# Sequence edits in a minibinder against a PknH-like extracellular domain

## Sequences and binding site

The target is a PknH-like extracellular domain-containing protein from Tersicoccus sp. Bi-70. The binder is a 73-residue minibinder.

Target sequence: MRQAASATNAAAKSAEVTPAACRALTLKASSIPDDAGVGIGTASGGKVMVSVILGKDGADLKSRVSDARQLLSTCAKVTLKTAKGTTQQTLSQLSAPKVGDDSVAVLNTQSSSGITVTLTQISAVKGKRLATITAVGKPSNASDLALLAQLAKKALDTPATGGGATA

Starting design: SFDLEVDLSEEDYEEFFDIARDTFEDYVREDLTHREFYERAEKRLEEAFGKKSSKKERKFMMSMVIAFLLFLQ

Modelled complex:
């Protein structure tokens, strides 16, 4: 997973973003700091995807959540074109319980290569950890979001660094 | 619950994640495009689960593979 993360991050740096004014924010929000540890796994019996970034400096990770809010407010619809393909991203904000030092919940619709997926994501930061919890599909009710928020809290509070998938 | 929620066995999740990992390794090693990555993942998932999973389950698996890729952009 870390090798795939590094390759994806490199491709994102060559991205053409439309509108052009959204390029810097979009690329920063999707980047992984060079010195960061990255773990990707699952929770809830495999139904939910968990990503944890462990940074050496928490300030950079805290800006990720505020950058996501800025994306929601000014760059909610962007097109990313890279050597890997073209992706349309549409974001809208969801209301979820706050987690960690700061958090944001997002409905993220992605279209690439004729395939469209809808994702519910919560990104939360605490100290030097950034957790992103992703479920496929749209939540049916507030309890669905509360579950993701609790998983984000658990991911932020777990002492082990992420390095593999769990079931 | 979410509108694509599925109930897969532990063994099915393990097999799914093995396929996802192998396809990500190919993505990096062979410098695949997103289209090539999705096509290879879909073929492998169909070969592994086509007779023992529903279309909803395969859509969930493919959506999870895409979500993994999108996390890393």
């Amino acid at each position: 997973m870390r090798q795939a993360a590094s390759a994806t991050n490199a491709a994102a740096k060559s991205a053409e973003v439309t509108p052009a004014a959204c390029r810097a924010l979009t690329l920063k929000a999707s980047s992984i700091p060079d010195d960061a540890g990255v773990g990707i796994g699952t929770a809830s019996g495999g139904k939910v995807m968990v990503s944890v970034i462990l940074g050496k400096d928490g300030a950079d990770l805290k800006s990720r959540v505020s950058d996501a809010r800025q994306l929601l407010s000014t760059c909610a619809k962007v097109t990313l074109k890279t050597a890997k393909g073209t992706t349309q991203q549409t974001l809208s904000q969801l209301s979820a319980p706050k987690v960690g030092d700061d958090s944001v919940a997002v409905l993220n619709t992605q279209s690439s290569s004729g395939i469209t997926v809808t994702l519910t994501q919560i990104s939360a930061v605490k100290g030097k950890r950034l957790a992103t919890i992703t479920a496929v599909g749209k939540p049916s009710n507030a309890s669905d979001l509360a579950l993701l928020a609790q998983l984000a809290k658990k991911a932020l509070d777990t002492p082990a660094t992420g390095g593999g998938a769990t079931a | 619950s979410f509108d694509l929620e599925v109930d897969l066995s532990e063994e099915d999740y393990e097999e799914f994640f093995d396929i996802a990992r192998d396809t990500f390794e190919d993505y990096v090693r062979e410098d695949l495009t997103h289209r090539e990555f999705y096509e290879r993942a879909e073929k492998r998932l169909e070969e592994a689960f086509g007779k023992k999973s529903s279309k909803k389950e395969r859509k969930f698996m493919m959506s999870m593979v895409i979500a993994f890729l999108l996390f890393l952009q």

All structures here are computed models, and whether an edit strengthens or weakens binding is likewise a computational prediction that no experiment has tested.

The modelled site on the target combines a greasy strand surface with polar and charged edges. Ile40, Met49, Ile115, Val117, Leu119 and Val136 supply most of the hydrophobic strand surface. Around them lie Thr42, the Gly45/Gly46 loop, Ser112 and Ser113, and three lysines: Lys47, Lys84 and Lys138.

In the starting design, the binder's N-terminal segment lies near target residues Lys138 to Asp144. Helix 1 reaches Thr42 and the glycine loop, helix 2 sits by Lys84 and the Ser112 to Ile115 stretch, and helix 3 covers much of the hydrophobic strand surface. Each trial below is compared with the baseline, which is the best design so far.

## Trial 1: F2M

The edit replaces Phe2, in the binder's N-terminal loop, with Met. Predicted affinity decreases, and the starting design remains the baseline. Phe2 lies against target residues Thr120, Ala135, Lys138, Pro139, Asp144 and Leu148. The model does not place Met2 with confidence, so its contacts cannot be compared with those of Phe2, and they offer no firm explanation for the loss.

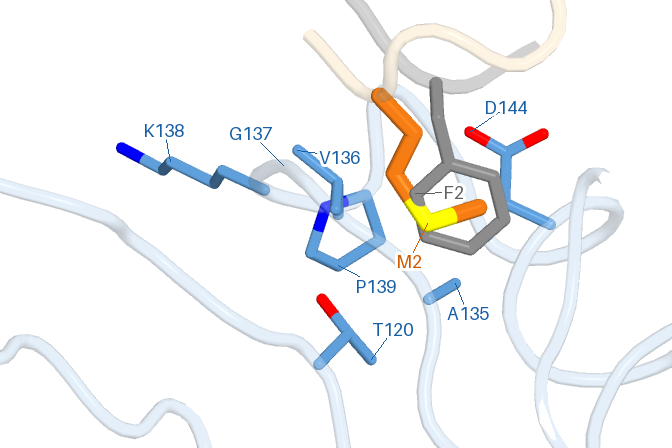
Close-up of F2M, with the old side chain in gray, the new one in orange and target residues Thr120, Ala135, Val136, Gly137, Lys138, Pro139 and Asp144 in blue. These views use one predicted model apiece and draw its polar contacts as dashes; the text follows the consensus of the predictions, so the two can differ.

## Trial 2: F71L/L72M

These two edits fall at the end of helix 3. Together they are computed to be favorable, and both enter the baseline. Phe71 touches the target's Met49, Ser51, Thr132 and Thr134, whereas Leu71 keeps only Met49. Leu72 contacts Ala5 and Ile40; Met72 keeps Ile40, and its backbone hydrogen-bonds to Thr8. Side-chain contacts shrink overall, so they do not explain the gain, and the trial cannot divide the credit between the two edits.

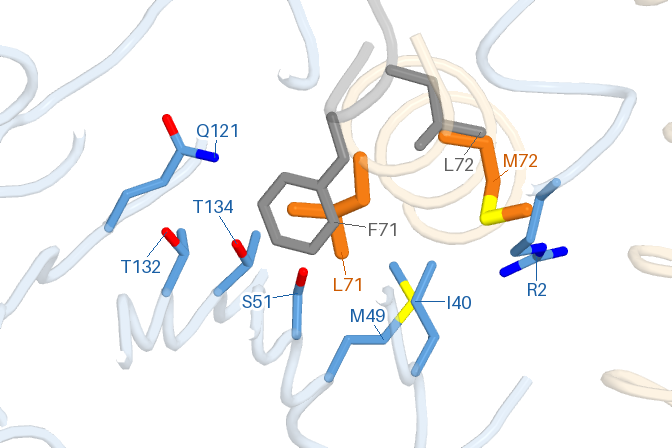
Close-up of F71L/L72M with target residues Arg2, Ile40, Met49, Ser51, Gln121, Thr132 and Thr134.

## Trial 3: F2L

Phe2 is now replaced with Leu. The edit is inferior by the score, and the baseline stands. Leu2 still rests on the target's Ala135, Pro139, Asp144 and Leu148, and its backbone gains a hydrogen bond to Asp144, but contact with Thr120 and Lys138 disappears. Nearby, binder residue Asp3 loses its hydrogen bonds with Lys138, and Glu5 loses its salt bridge with Lys47. A likely reason for the decrease is that the smaller, non-aromatic Leu covers less of this patch than Phe does.

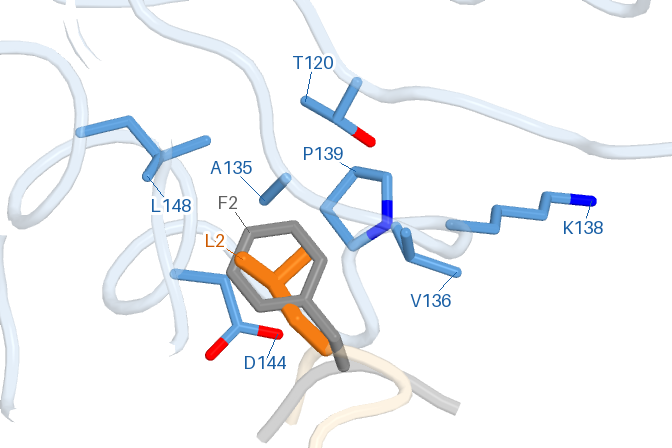
Close-up of F2L with target residues Thr120, Ala135, Val136, Lys138, Pro139, Asp144 and Leu148.

## Trial 4: Y38W/A67G

One edit changes Tyr38 on helix 2, the other Ala67 on helix 3. The pair is predicted to be strongly harmful, and neither edit is kept. In the baseline, Tyr38 contacts the target's Ser112, Ser113 and Ile115, while Ala67 contacts Met49 and Leu119. Neither Trp38 nor Gly67 has a confidently modelled position. The large loss therefore belongs to the pair, and the contacts do not show which edit drives it.

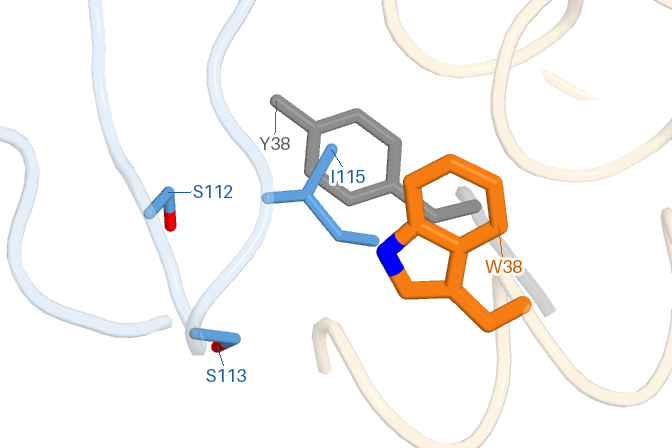
Close-up of Y38W with target residues Ser112, Ser113 and Ile115.

## Trial 5: Y13E

Tyr13, on helix 1, becomes Glu. Predicted affinity increases, and the edit joins the baseline. Tyr13 lies over the target's Gly45, Gly46 and Lys47. Glu13 stays against Gly46, hydrogen-bonds to Thr42, and uses its side chain to hydrogen-bond to the backbone of Gly46. Elsewhere, Phe17 picks up Ile40 and Gly41 but gives up Gly46. The gain plausibly reflects a polar, negatively charged side chain suiting a polar stretch of the target that includes a lysine.

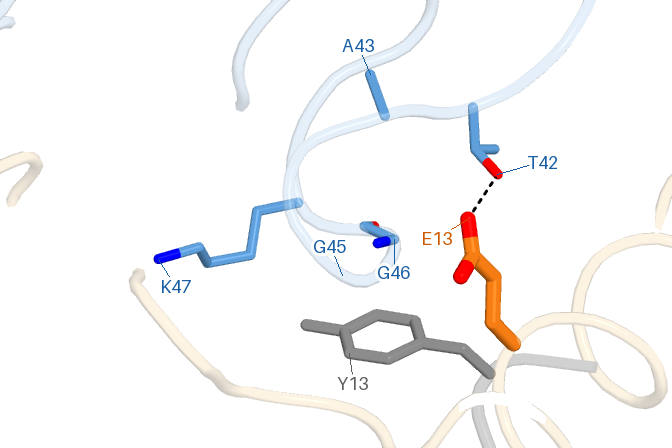
Close-up of Y13E with target residues Thr42, Ala43, Gly45, Gly46 and Lys47.

## Trial 6: L4R/L71H

Leu4 in the N-terminal loop becomes Arg, and Leu71 on helix 3 becomes His. The pair is predicted to be harmless but no better, so the baseline is unchanged. Leu4 sits on the target's Val136; Arg4 makes only slight contact with Lys47, a residue of like charge. His71 keeps Met49, Ser51 and Thr132, loses Ile40, and adds Val50, Ile133 and Thr134, with hydrogen bonds to Ser51 and Thr134. Glu13 loses its hydrogen bond to Thr42. Gains and losses may offset one another, though the separate effects remain unknown.

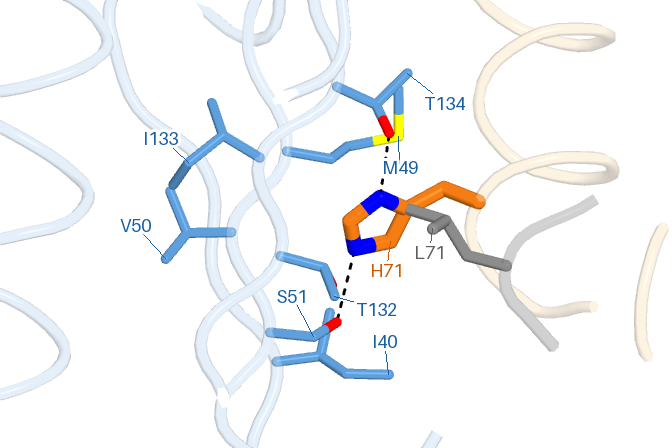
Close-up of L71H with target residues Ile40, Met49, Val50, Ser51, Thr132, Ile133 and Thr134.

## Trial 7: D3E/Y38E

Asp3 in the N-terminal loop and Tyr38 on helix 2 both become Glu. By the score this pair is far inferior, and the baseline is retained. The side chain of Asp3 hydrogen-bonds to the backbone of the target's Lys138, and Tyr38 covers Ser112, Ser113 and Ile115. Neither new Glu is placed confidently. One possible reason is that a charged side chain at position 38 is a poor match for Ile115, but the lengthened acid at position 3 could also contribute.

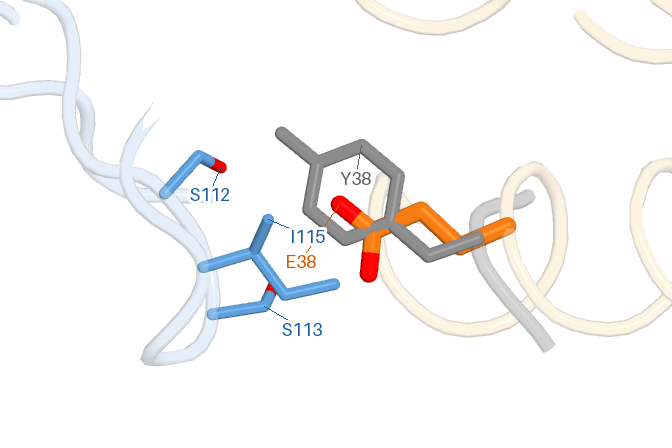
Close-up of Y38E with target residues Ser112, Ser113 and Ile115.

## Trial 8: L8S/F60E/F68K

Three hydrophobic residues turn polar or charged: Leu8 in a loop, and Phe60 and Phe68 on helix 3. The combination is computed to be highly unfavorable and is not carried forward. Leu8 has only slight contact with the target's Gly45 and Gly46. Phe60 lies on Lys47 and Val136, and Phe68 on Ile40 and Met49. None of the replacements has a confident position. Placing charge against hydrophobic target residues is a reasonable explanation, but the trial does not separate the three edits.

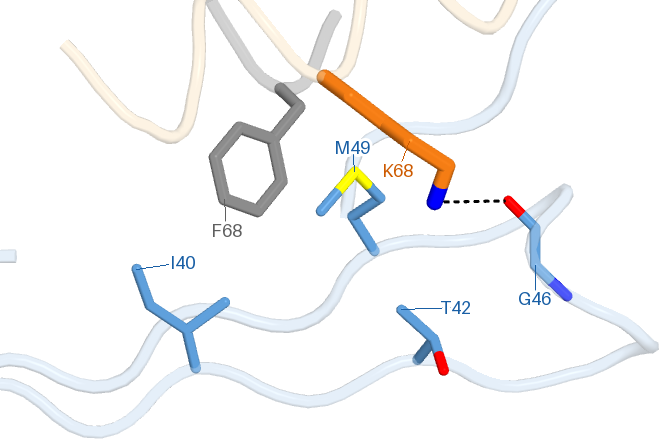
Close-up of F68K with target residues Ile40, Thr42, Gly46 and Met49.

## Trial 9: L4G

Leu4 is replaced with Gly. Predicted affinity is essentially unchanged, and the baseline keeps Leu4. The contact between Leu4 and the target's Val136 vanishes, and Gly4 makes no lasting contact of its own. Other shifts are small: Glu13 gains contact with Thr42, and Leu71 loses Ser51. The Leu4 side chain thus appears to contribute little to predicted binding.

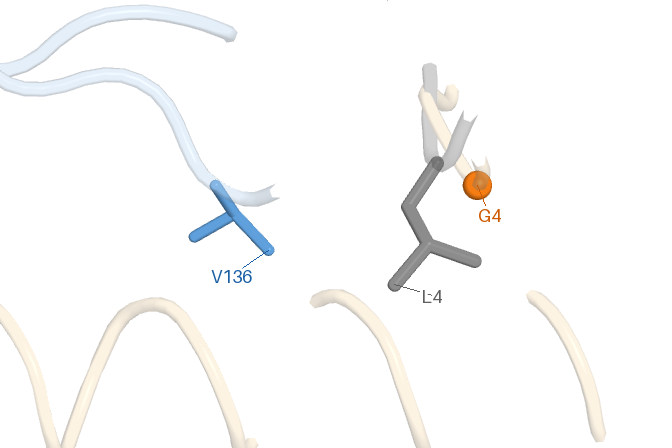
Close-up of L4G with target residue Val136.

## Trial 10: Y38Q

Here Tyr38 alone is edited, to Gln. Predicted affinity decreases sharply, and the edit is dropped. Gln38 still contacts the target's Ile115, and its side chain hydrogen-bonds to the backbone of Ser112, but contact with Ser113 is lost. Phe17 also loses Ile40 and Gly41. The new hydrogen bond evidently does not compensate in the prediction, perhaps because Gln lacks the broad aromatic surface of Tyr.

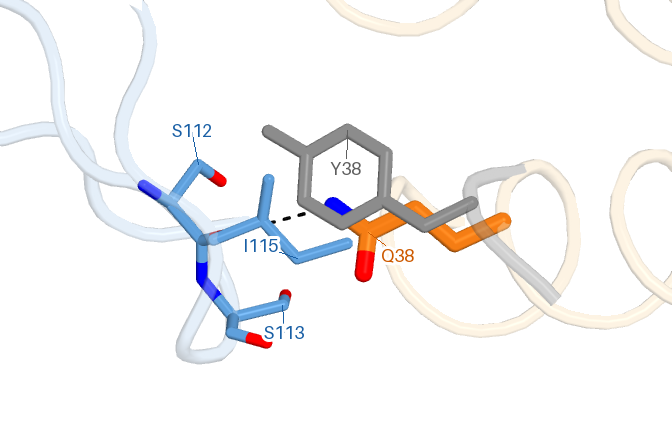
Close-up of Y38Q with target residues Ser112, Ser113 and Ile115.

## Trial 11: S1Y/R35V

The first residue, Ser1, becomes Tyr, and Arg35 on helix 2 becomes Val. The pair is predicted to be very harmful, leaving the baseline as it was. The backbone of Ser1 hydrogen-bonds to the target's Ser140 and Asp144, while Arg35 only grazes Ser113. Neither Tyr1 nor Val35 is modelled confidently. The contacts therefore do not reveal which edit is responsible.

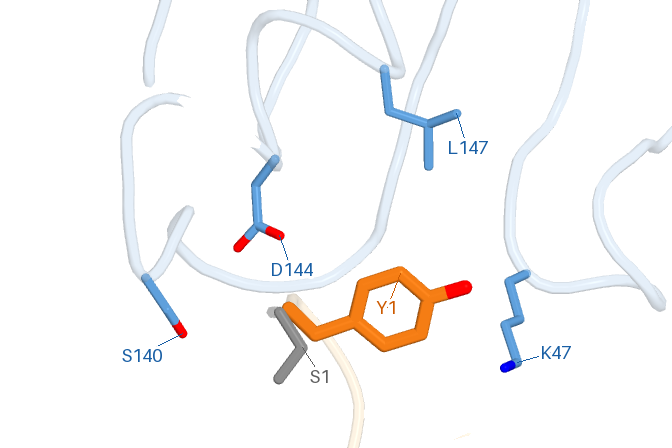
Close-up of S1Y with target residues Lys47, Ser140, Asp144 and Leu147.

## Trial 12: H34F

His34, on helix 2, becomes Phe. The edit is computed to be unfavorable, and His34 stays in the baseline. The backbone hydrogen bond between position 34 and the target's Lys84 survives. What disappears is the side chain's contact with Lys84 and the hydrogen bond to Ser112; Phe34 lies against Ser112 and Ile115 instead. Tyr38 loses Ser112, and Phe17 loses Thr42. Losing a polar side chain beside a serine may account for part of the decrease.

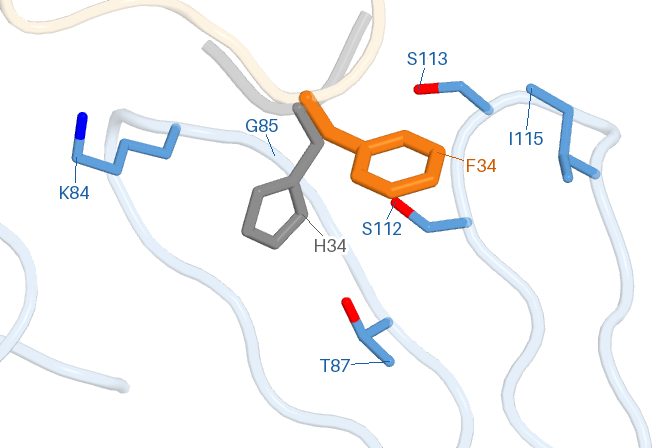
Close-up of H34F with target residues Lys84, Gly85, Thr87, Ser112, Ser113 and Ile115.

## Trial 13: S1T/F17A

Ser1 becomes Thr, and Phe17 on helix 1 becomes Ala. This pair is greatly inferior by the score, and neither edit is adopted. Thr1 retains the backbone hydrogen bonds to the target's Ser140 and Asp144. Phe17 contacts Ile40, Gly41 and Thr42, whereas Ala17 has no lasting contact. Glu13 also loses its hydrogen bond to Thr42, and Leu71 loses Ile40 and Ser51. The loss of a large aromatic side chain at position 17 is the likelier cause, although F17A is not tested alone.

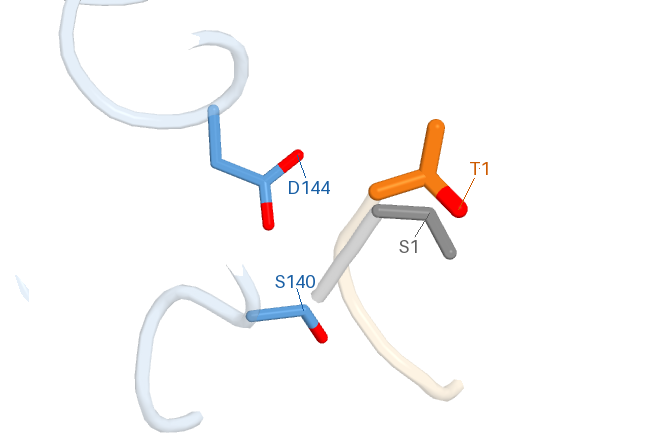
Close-up of S1T with target residues Ser140 and Asp144.

## Trial 14: F60Y

Phe60, on helix 3, becomes Tyr. The edit is predicted to be helpful and becomes part of the baseline. Tyr60 keeps Phe60's contacts with the target's Lys47 and Val136, and its side chain adds hydrogen bonds to the backbone of both residues. Glu13 gains contact with Thr42 and a hydrogen bond to the backbone of Ala43, while Phe17 loses Thr42. The probable advantage is that Tyr retains the aromatic ring and adds a polar group.

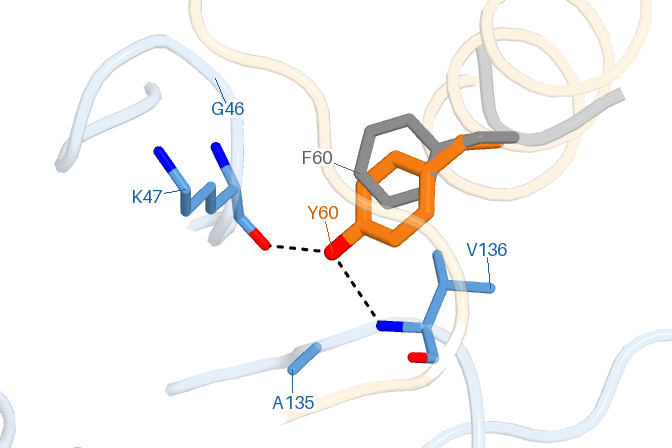
Close-up of F60Y with target residues Gly46, Lys47, Ala135 and Val136.

## Trial 15: R21Y

Arg21, on helix 1, becomes Tyr. Predicted affinity decreases, and Arg21 is retained. Arg21 has only marginal contact with the target's Met1, and Tyr21 contacts it more fully. Meanwhile Glu13 exchanges its contact with Thr42 and its hydrogen bond to Ala43 for one to the backbone of Gly46, and Phe16 loses Thr42. These mixed changes do not clearly explain the result; greater contact with Met1 is evidently not enough.

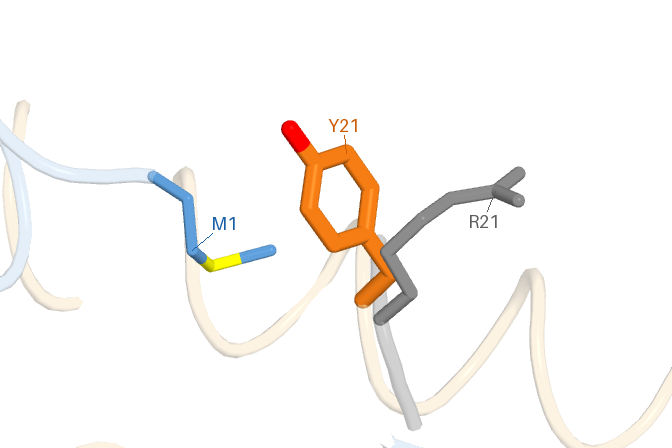
Close-up of R21Y with target residue Met1.

## Trial 16: F2M/F16L/S63G

Three edits are made together: Phe2 in the N-terminal loop to Met, Phe16 on helix 1 to Leu, and Ser63 on helix 3 to Gly. The combination is superior by the score, and all three edits enter the baseline. Met2 keeps the target's Gly137, Lys138, Pro139 and Asp144 but loses Thr120, Ala135 and Leu148. Leu16 loses Phe16's contact with Thr42, and Gly63 only lightly touches Val117, Leu119 and Val136. Asp3 gains contact and hydrogen bonds with Lys138, while Asp7 loses its salt bridge with Lys47. Contacts move in both directions, so the source of the gain is unclear, and no single edit can be credited.

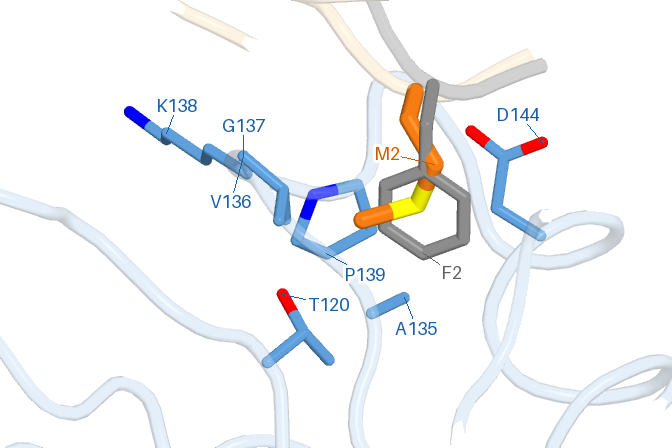
Close-up of F2M with target residues Thr120, Ala135, Val136, Gly137, Lys138, Pro139 and Asp144.

## Final design

The design from trial 16 is the best overall, and it is predicted to bind far better than the starting design. It carries F2M, Y13E, F16L, F60Y, S63G, F71L and L72M. In its modelled interface, Glu13 also forms a salt bridge with the target's Lys47.

Final design: SMDLEVDLSEEDEEELFDIARDTFEDYVREDLTHREFYERAEKRLEEAFGKKSSKKERKYMMGMVIAFLLLMQ

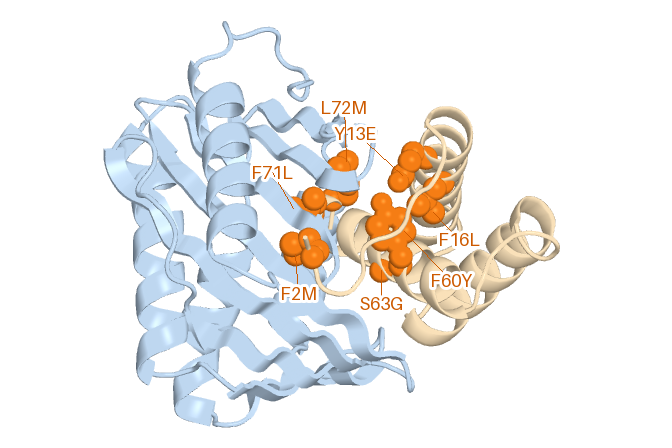
The whole final complex, with the target in pale blue, the binder in pale orange and the side chains that differ from the start as orange spheres.

## What this target wants from a binder

The predictions favor an aromatic, Tyr-like side chain at binder position 38, facing the target's Ser112, Ser113 and Ile115. Gln alone is strongly unfavorable there, and the pairs containing Trp or Glu also fare badly. Tyr is likewise favored at position 60, where it combines contact with Val136 and hydrogen bonding near Lys47. Glu at that position appears only in an unfavorable triple edit.

Around Thr42, Gly46 and Lys47, the predictions favor an acidic residue at position 13. At position 34, His is preferred to Phe beside Lys84 and Ser112. A large hydrophobic residue at position 17 seems important, as does one at position 68 over Ile40 and Met49, but both inferences rest on combined edits.

Position 2 depends on context. Met and Leu are each inferior to Phe when tested alone, yet Met is part of the favorable final combination. Position 4 is tolerant: Gly is neutral, as is Arg when paired with L71H. Leu71 and Met72 are favorable together, with their separate effects unresolved. Near the N-terminus, the backbone hydrogen bonds of residue 1 to Ser140 and Asp144 persist in the final model, but keeping them does not rescue the S1T/F17A pair.

The main things to avoid are the loss of aromatic surface at position 38 and, more tentatively, charge placed against the hydrophobic strands. Extra contact is not a reliable goal in itself: R21Y gains contact with Met1 and is still predicted to be harmful.